Side-chain replacements in a minibinder against an archaeal nicotinamide-nucleotide adenylyltransferase

The target was nicotinamide-nucleotide adenylyltransferase from Candidatus Bathyarchaeota archaeon, possibly a single domain of it.

Target sequence: MLQRAKGFGMGRNPLYIGRFQPVHNGHVHAIKHILSNHGCVIIAVGSSLTSHEKDNPFTFGERLQMLRLAFEETGIDSGRCIVTGVPDVPAMHFLWVKIVEAMSPPFEIVYTNQPFTKRLFTEAGYEVRPIPYLEREKYSGVEIRRRILSGEDWSQLVPKKVFEYIGSIQGVERIRALTSSDEAF

Starting binder sequence: SDEEVIAKQAVAGKLLKFIAKYLKKVEENGLDVKGEAGEKMEEFVRKHAKHIEFIKKILKIVYDELKDKDPDKAEVVKSMLKAEEKVKKEEKAQ

Here is the predicted structure of the unmutated complex.
Amino acid sequence: MLQRAKGFGMGRNPLYIGRFQPVHNGHVHAIKHILSNHGCVIIAVGSSLTSHEKDNPFTFGERLQMLRLAFEETGIDSGRCIVTGVPDVPAMHFLWVKIVEAMSPPFEIVYTNQPFTKRLFTEAGYEVRPIPYLEREKYSGVEIRRRILSGEDWSQLVPKKVFEYIGSIQGVERIRALTSSDEAF
Amino acid sequence: SDEEVIAKQAVAGKLLKFIAKYLKKVEENGLDVKGEAGEKMEEFVRKHAKHIEFIKKILKIVYDELKDKDPDKAEVVKSMLKAEEKVKKEEKAQ
Repeated sequence: MLQRAKGFGMGRNPLYIGRFQPVHNGHVHAIKHILSNHGCVIIAVGSSLTSHEKDNPFTFGERLQMLRLAFEETGIDSGRCIVTGVPDVPAMHFLWVKIVEAMSPPFEIVYTNQPFTKRLFTEAGYEVRPIPYLEREKYSGVEIRRRILSGEDWSQLVPKKVFEYIGSIQGVERIRALTSSDEAF
Repeated sequence: SDEEVIAKQAVAGKLLKFIAKYLKKVEENGLDVKGEAGEKMEEFVRKHAKHIEFIKKILKIVYDELKDKDPDKAEVVKSMLKAEEKVKKEEKAQ
């Protein structure tokens, strides 16, 4: 019988999975929501080893830095956050939940709005909870990357220090080059 | 630390790719690849000796999932587990 893990406060240890491509205000909202109900949160960065691709422009290390900057700016106590990565599992998708378990401290609750993720963790026996959206279509990695490609203002969708960081690593140029490269032939 | 988390990700990714490669080779070539898989896993474990217990953890997860579903693939992963154990014993003896 699995022993139930408990976190700070009244709840069990929660897991929150995101790609953070890039970190945005929707992610901050979700993390704050989870921390209002739990003593800690385990943040799993999905597709951790994928980068420099159209849908995954940023490296794992860059996304860790975005999270650190976001925590500092928005008042999230980093001492209550455990950040880990979860690589994609090639040709062995049936193992994905077990790989998440291997890469993470013990958890018993999964926070996600993704239907596929909800199904996998529910089938594995986890309690899965939804996260209230913060303007769902506005705060997404897809929308941010779309605005970068179109030249629309995206600065208000992310924490200020994350916006500045992406500029400092030529992230806008990277995203545009990845799209232009795909169209070269 | 960030460095430790990043390093663990790199090892995990390389290990999962290594496993997937040999499971595909079993589909193509049968158990003939078992010896090579073991020898190459010994090299992998020695190269990443700092993560030897984590490598074992991943290999066991894969083996346990396969042992009742695909015995040939499970045998190849078992040879990788034997290789990990061999290297672990060599390091304790030093």

All structures and outcomes here were computed predictions, and none was confirmed by experiment.

Trial 1. Gln9Arg, in the binder's first helix, came out far behind the starting design in the prediction. Gln9 had lain against the target's Phe60 and Gly85, forming hydrogen bonds to Ser48 and to the Gly85 backbone. With arginine, the model could not place the binder reliably, so there were no new contacts to interpret. A longer, positively charged side chain may have been hard to accommodate in this partly nonpolar site. Gln9 stayed.

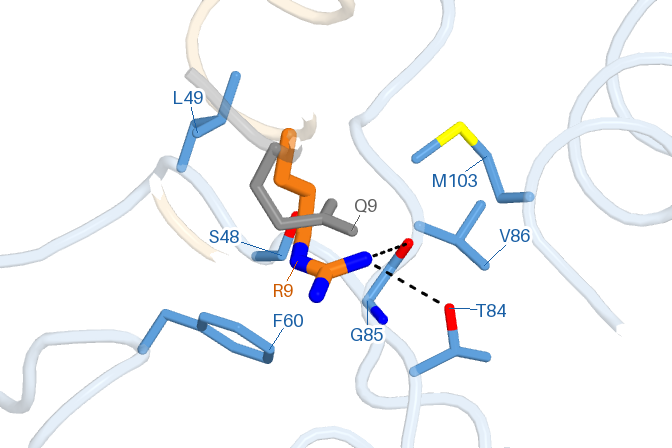
Gln9Arg, with the old side chain in gray, the new one in orange and target residues, including Ser48, Phe60 and Gly85, in blue. Here and below, any dashes link polar atoms that lie close in one sampled model; some don't hold up in repeat predictions, and the text doesn't count them.

Trial 2. Predicted affinity decreased with Ile6Phe. Ile6, in the first helix, had rested on Phe60 and Leu64 of a target helix, and phenylalanine kept these partners while also reaching Gly61. Elsewhere, the binder's Leu16 gained the target's Met92, but the binder's Asp2 lost Leu64. The rigid ring may have fitted this helical surface less well than isoleucine and nudged the end of the binder away. The replacement was dropped.

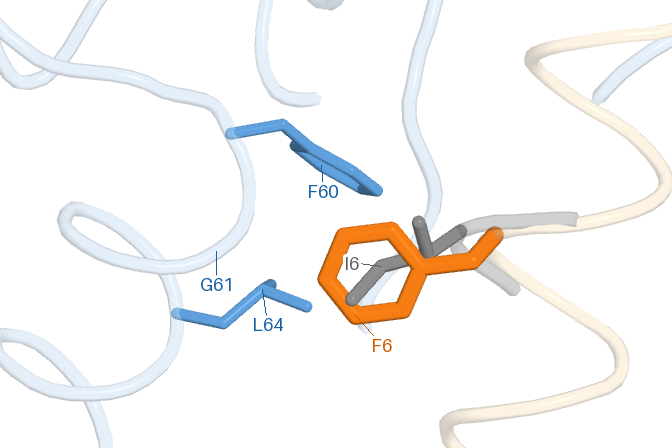
Ile6Phe beside the target's Phe60, Gly61 and Leu64.

Trial 3. Val62Trp, in the binder's third helix, also came out behind in the prediction. Valine had touched only the target's Leu95, whereas tryptophan spread across Val89, Met92, Leu95 and Ile99. Meanwhile the binder's Leu16 lost Val89 and Ile99 and met Pro87 instead, and its Ile19 lost Met92. The large ring appeared to take over hydrophobic surface that the first helix had already covered, so its wider reach came at the expense of its neighbors. Val62 was retained.

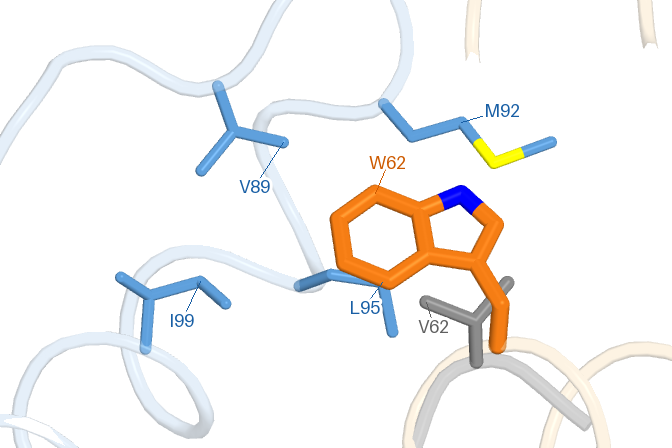
Val62Trp with the target's Val89, Met92, Leu95 and Ile99.

Trial 4. Phe54Tyr/Ile58Lys produced a large decrease in predicted affinity. Both positions lay in the third helix, where Phe54 had leaned on the target's Met103 and Ile58 had grazed Ile99 and Ala102. The variant had no dependable bound arrangement. Putting a hydroxyl and a charge next to nonpolar side chains could have been costly, since such groups give up water on burial, but the two effects could not be separated. Neither replacement was kept.

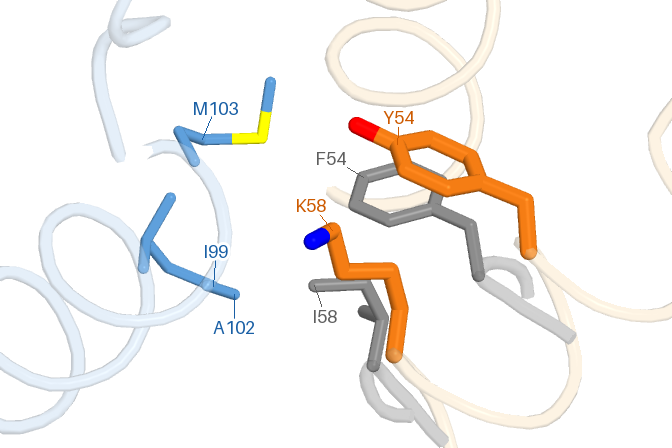
Phe54Tyr/Ile58Lys near the target's Ile99, Ala102 and Met103.

Trial 5. The prediction put Lys8Pro/Ala20Leu, both in the first helix, far behind the starting design. Lys8 had touched the target's Met103, and proline made no consistent contact. Ala20 had only brushed the target's Pro90 and Met92, while leucine settled against Met92. Along the same binder helix, Asp2 lost the target's Leu64, Leu16 lost Val89 and Ile19 lost Met92. Proline lacks the backbone hydrogen that a helix needs, so distortion was a plausible cause, although Leu20 might also have crowded Ile19 out. The pair was discarded.

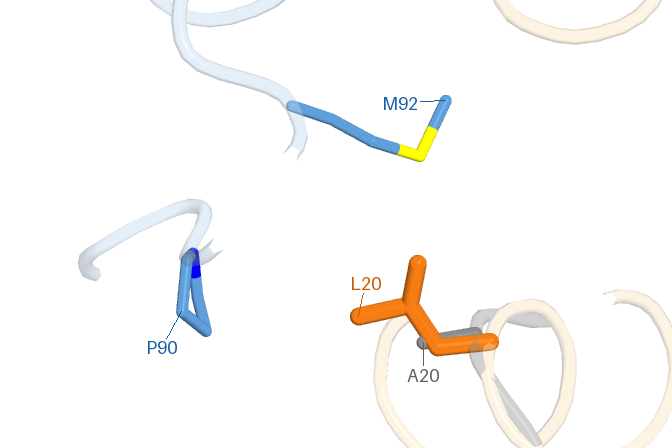
Ala20Leu beside the target's Pro90 and Met92.

Trial 6. Val5Ile left predicted affinity essentially unchanged. Near the start of the first helix, isoleucine lay against the target's Phe60 just as valine had. Both side chains are nonpolar and branch close to the backbone, and the added carbon found no new partner, which probably explained the tie. The starting sequence remained the best design so far.

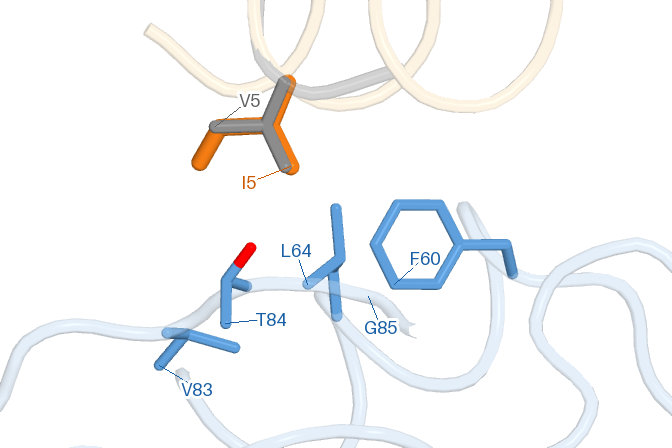
Val5Ile with the target's Phe60, Leu64 and residues Val83 to Gly85.

Trial 7. With Leu16Lys, predicted affinity decreased sharply. Leu16, in the first helix, had bridged Val89 in a target loop and Ile99 in a target helix. With lysine, the model found no convincing way to dock the binder. Neither target side chain could compensate a buried charge, which suggested that this position needed to stay nonpolar. Leu16 was kept.

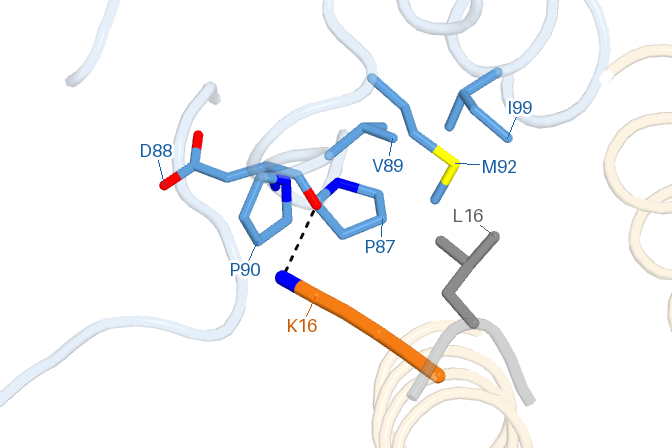
Leu16Lys among the target's Pro87, Val89, Met92 and Ile99.

Trial 8. Leu16His/Phe54Trp fell far behind the best design so far in the prediction. The original binder residues had covered the target's Val89 and Ile99 (Leu16) and Met103 (Phe54), and the variant's placement was too uncertain to show what became of those contacts. A polar histidine may have suited the hydrophobic site poorly, as lysine seemed to. Tryptophan could also have been too large at position 54, so the loss could not be assigned to either replacement. Both were dropped.

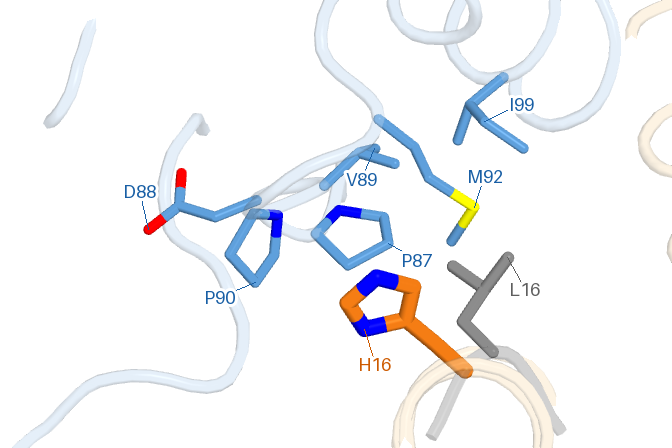
Leu16His among the target's Pro87, Val89, Met92 and Ile99.

Trial 9. A large decrease in predicted affinity followed Ala12Tyr/Glu65Leu. Ala12, in the first helix, had sat against the target's Met103, and Glu65, in the third, had lain along Phe94 and Leu95. No trustworthy complex emerged. Tyrosine may not have fitted where a methyl group already reached the target, and leucine removed a negative charge in the neighborhood of the target's Lys98. Either could have mattered, and neither replacement was carried forward.

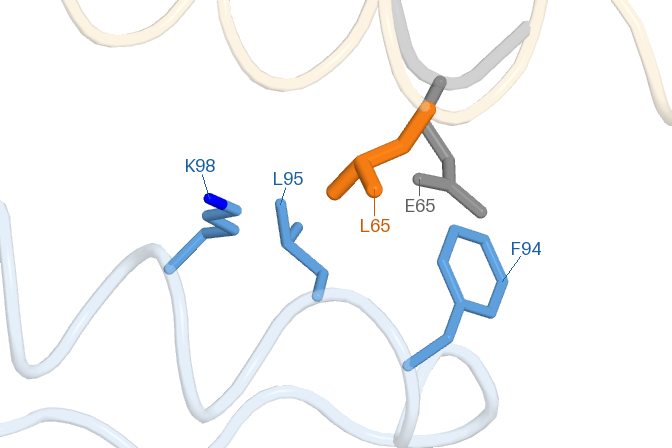
Glu65Leu near the target's Phe94, Leu95 and Lys98.

Trial 10. Val5Leu came out ahead in the prediction. Leucine kept valine's contact with the target's Phe60 and extended to Leu64, while the binder's Gln9 picked up the target's Leu49. Isoleucine, with the same atoms, had made no difference here, so shape seemed to matter more than added hydrophobicity. Leucine branches one carbon farther from the backbone, which probably let it span both target residues, and it also tends to favor a helix. This variant became the best design so far.

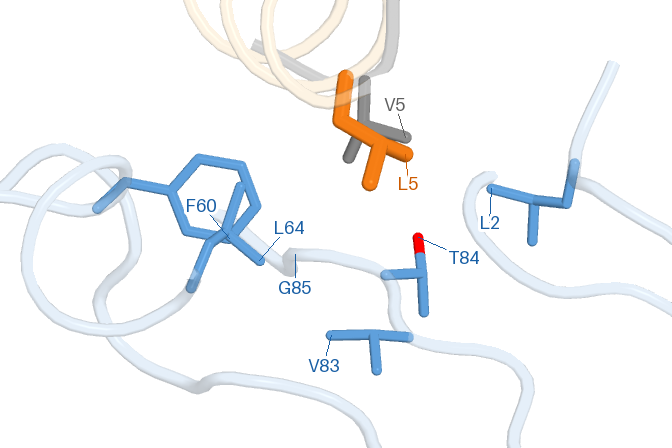
Val5Leu with the target's Phe60, Leu64 and residues Val83 to Gly85.

Trial 11. Lys17Asn, made on the Leu5 design, finished about level with it in the prediction. Lysine and asparagine alike made only glancing contact with the target's Pro90. This first-helix position apparently lay at the rim of the interface, where shortening the side chain and removing its charge mattered little. The replacement was not adopted.

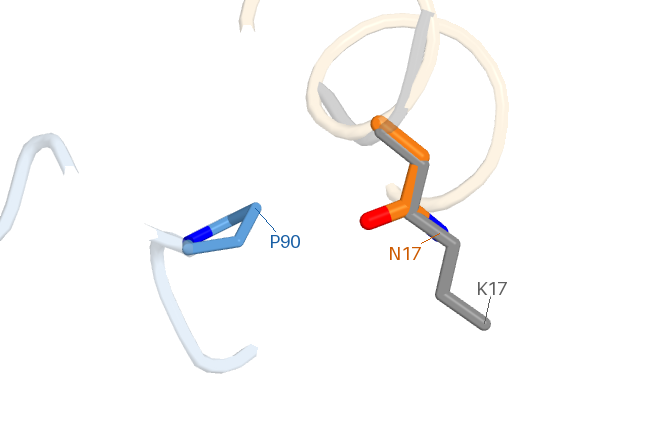
Lys17Asn beside the target's Pro90.

Trial 12. Predicted affinity decreased for Asp2Phe/Ile6Leu. At the tip of the first helix, Phe2 kept aspartate's contact with the target's Leu64 and added Gly61, while Leu6 touched Phe60 as Ile6 had. The binder's Gln9 no longer nestled against the target's Ser48. A small shift of the helix or the loss of the negative charge might have been responsible, but the contacts did not settle which replacement caused the decline. Asp2 and Ile6 stayed.

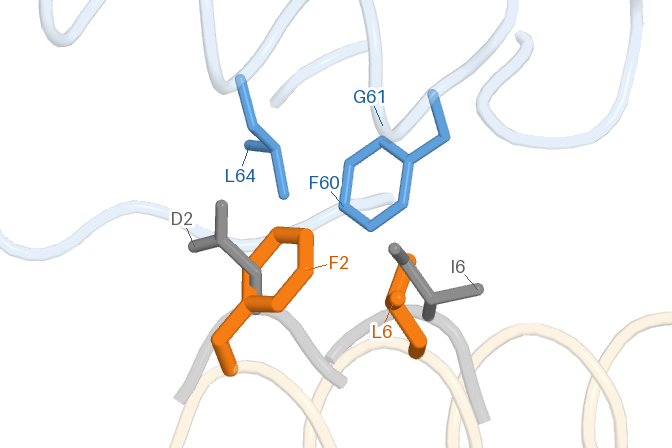
Asp2Phe/Ile6Leu against the target's Phe60, Gly61 and Leu64.

Trial 13. Gln9Trp landed far behind the best design so far in the prediction. Tryptophan gave up the hydrogen bonds to the target's Ser48 and Gly85, remained against Leu49, Phe60 and Gly85, and reached Val86 and Pro87. New contacts also formed between the binder's Ala12, Ile58 and Leu66 and the target's Pro87, Ile99 and Phe94, respectively. These gains did not explain the result. Taken with the arginine trial, it suggested that position 9 had limited room and that a large side chain forced a less favorable fit. The replacement was discarded.

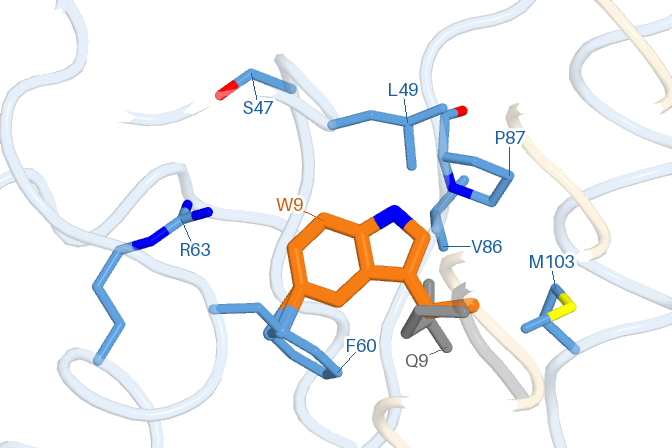
Gln9Trp with the target's Leu49, Phe60, Val86 and Pro87.

Trial 14. Leu5Trp/Glu65Phe decreased predicted affinity by a wide margin. Trp5 left the target's Phe60 and Leu64 and touched Met103 instead, while the binder's Asp2 lost Leu64 and its Gln9 lost close contact with Ser48. Phe65 lay against the target's Phe94 and Leu95, as glutamate had. The visible disruption centered on position 5, suggesting that tryptophan was too large for the space leucine filled, though removing the charge at 65 could also have contributed. Neither replacement was kept.

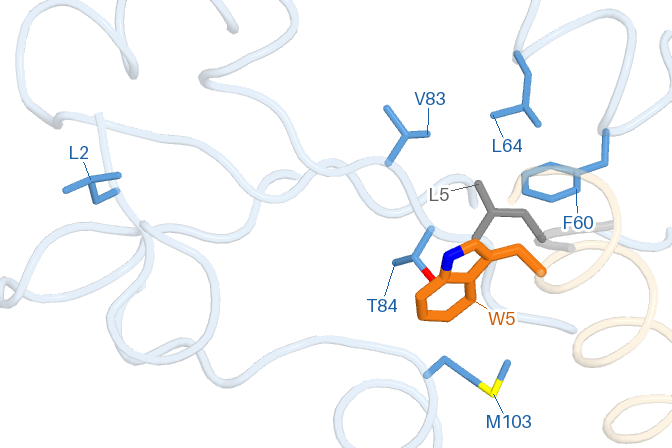
Leu5Trp with the target's Phe60, Leu64, Thr84 and Met103.

Trial 15. In the prediction, Asp2Ile/Leu5Ala trailed far behind the best design so far. Ile2 preserved the contact with the target's Leu64, but Ala5 scarcely reached Phe60 and Leu64, which leucine had covered. Alanine probably left this hydrophobic patch underfilled. The binder also lost the charge of Asp2, so alanine could not be given sole responsibility. The Leu5 design was retained.

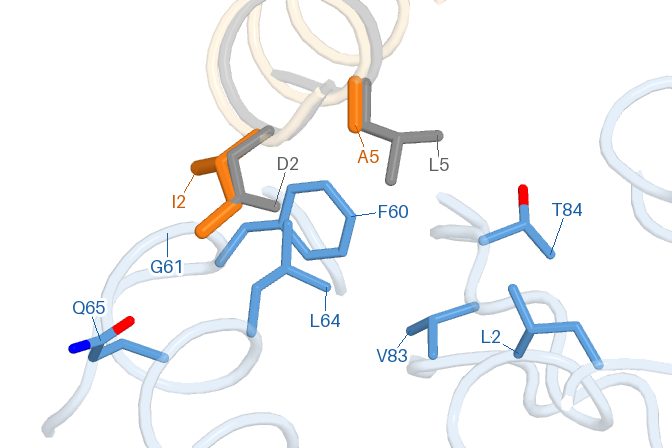
Asp2Ile/Leu5Ala near the target's Phe60, Gly61 and Leu64.

Trial 16. Predicted affinity increased with Gln9Val/Ala10Lys. Val9 gave up glutamine's hydrogen bonds to the target's Ser48 and Gly85, kept Leu49, Phe60 and Gly85 as neighbors, and gained Pro87 and Met103. Lys10 lay against the target's Leu49, which alanine had only skimmed, while the binder's Lys8 lost Met103. The hydrogen bonds were therefore dispensable, at least in this pairing. Compact valine may have fitted where arginine and tryptophan were too large, and lysine's hydrocarbon stem may have covered Leu49 while its charge stayed in water. Neither was tried alone, so the gain belonged to the pair, and both were carried forward.

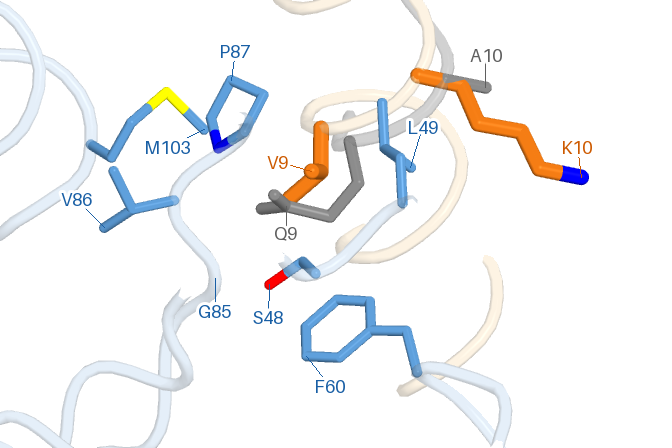
Gln9Val/Ala10Lys with the target's Ser48, Leu49, Phe60, Gly85, Pro87 and Met103.

The best design overall carried Val5Leu/Gln9Val/Ala10Lys. It came out far ahead of the starting design in the prediction, and its interface was modelled with confidence.

Final binder sequence: SDEELIAKVKVAGKLLKFIAKYLKKVEENGLDVKGEAGEKMEEFVRKHAKHIEFIKKILKIVYDELKDKDPDKAEVVKSMLKAEEKVKKEEKAQ

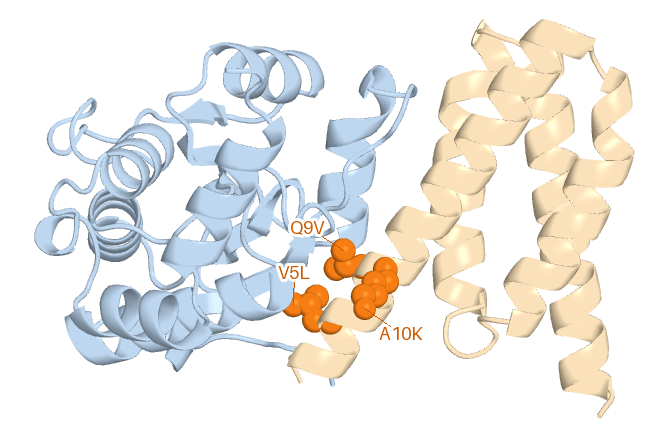
The final complex, with the target in pale blue, the binder in pale orange and the side chains that differ from the start as orange spheres.

Against this target, the predictions favored a largely hydrophobic interface of closely fitting side chains on the binder's first and third helices. Around the target's Phe60 and Leu64, they favored leucine at binder position 5, which also reached Thr84 in the final model, and isoleucine at 6. Position 9 did best with a compact valine among the target's Leu49, Phe60, Gly85, Pro87 and Met103, accompanied by Lys10 over Leu49. The binder's Asp2 formed a salt bridge with the target's Arg68 in the final model, a possible reason to keep it acidic.

Farther along, the predictions favored a nonpolar Leu16 against the target's Val89, Met92 and Ile99, flanked by the binder's Ala12 on Met103, Ile19 and Leu23 on Met92, and Ala20 on Pro90. The third helix followed the target from Met103 to Phe94 with Phe54, Lys57, Ile58, Ile61, Val62 and Glu65. Of these, only Val62 was replaced alone, so evidence on the others was weaker.

The predictions disfavored large aromatic rings at binder positions 6, 9 and 62, arginine at 9 and lysine at 16. Paired replacements also cautioned against proline within the first helix, polar groups at 54 and 58, a bulky residue at 12, and either tryptophan or alanine at 5. A wider reach often accompanied lower predicted affinity, and the favored side chains were those that filled the available space while leaving the main hydrophobic contacts in place.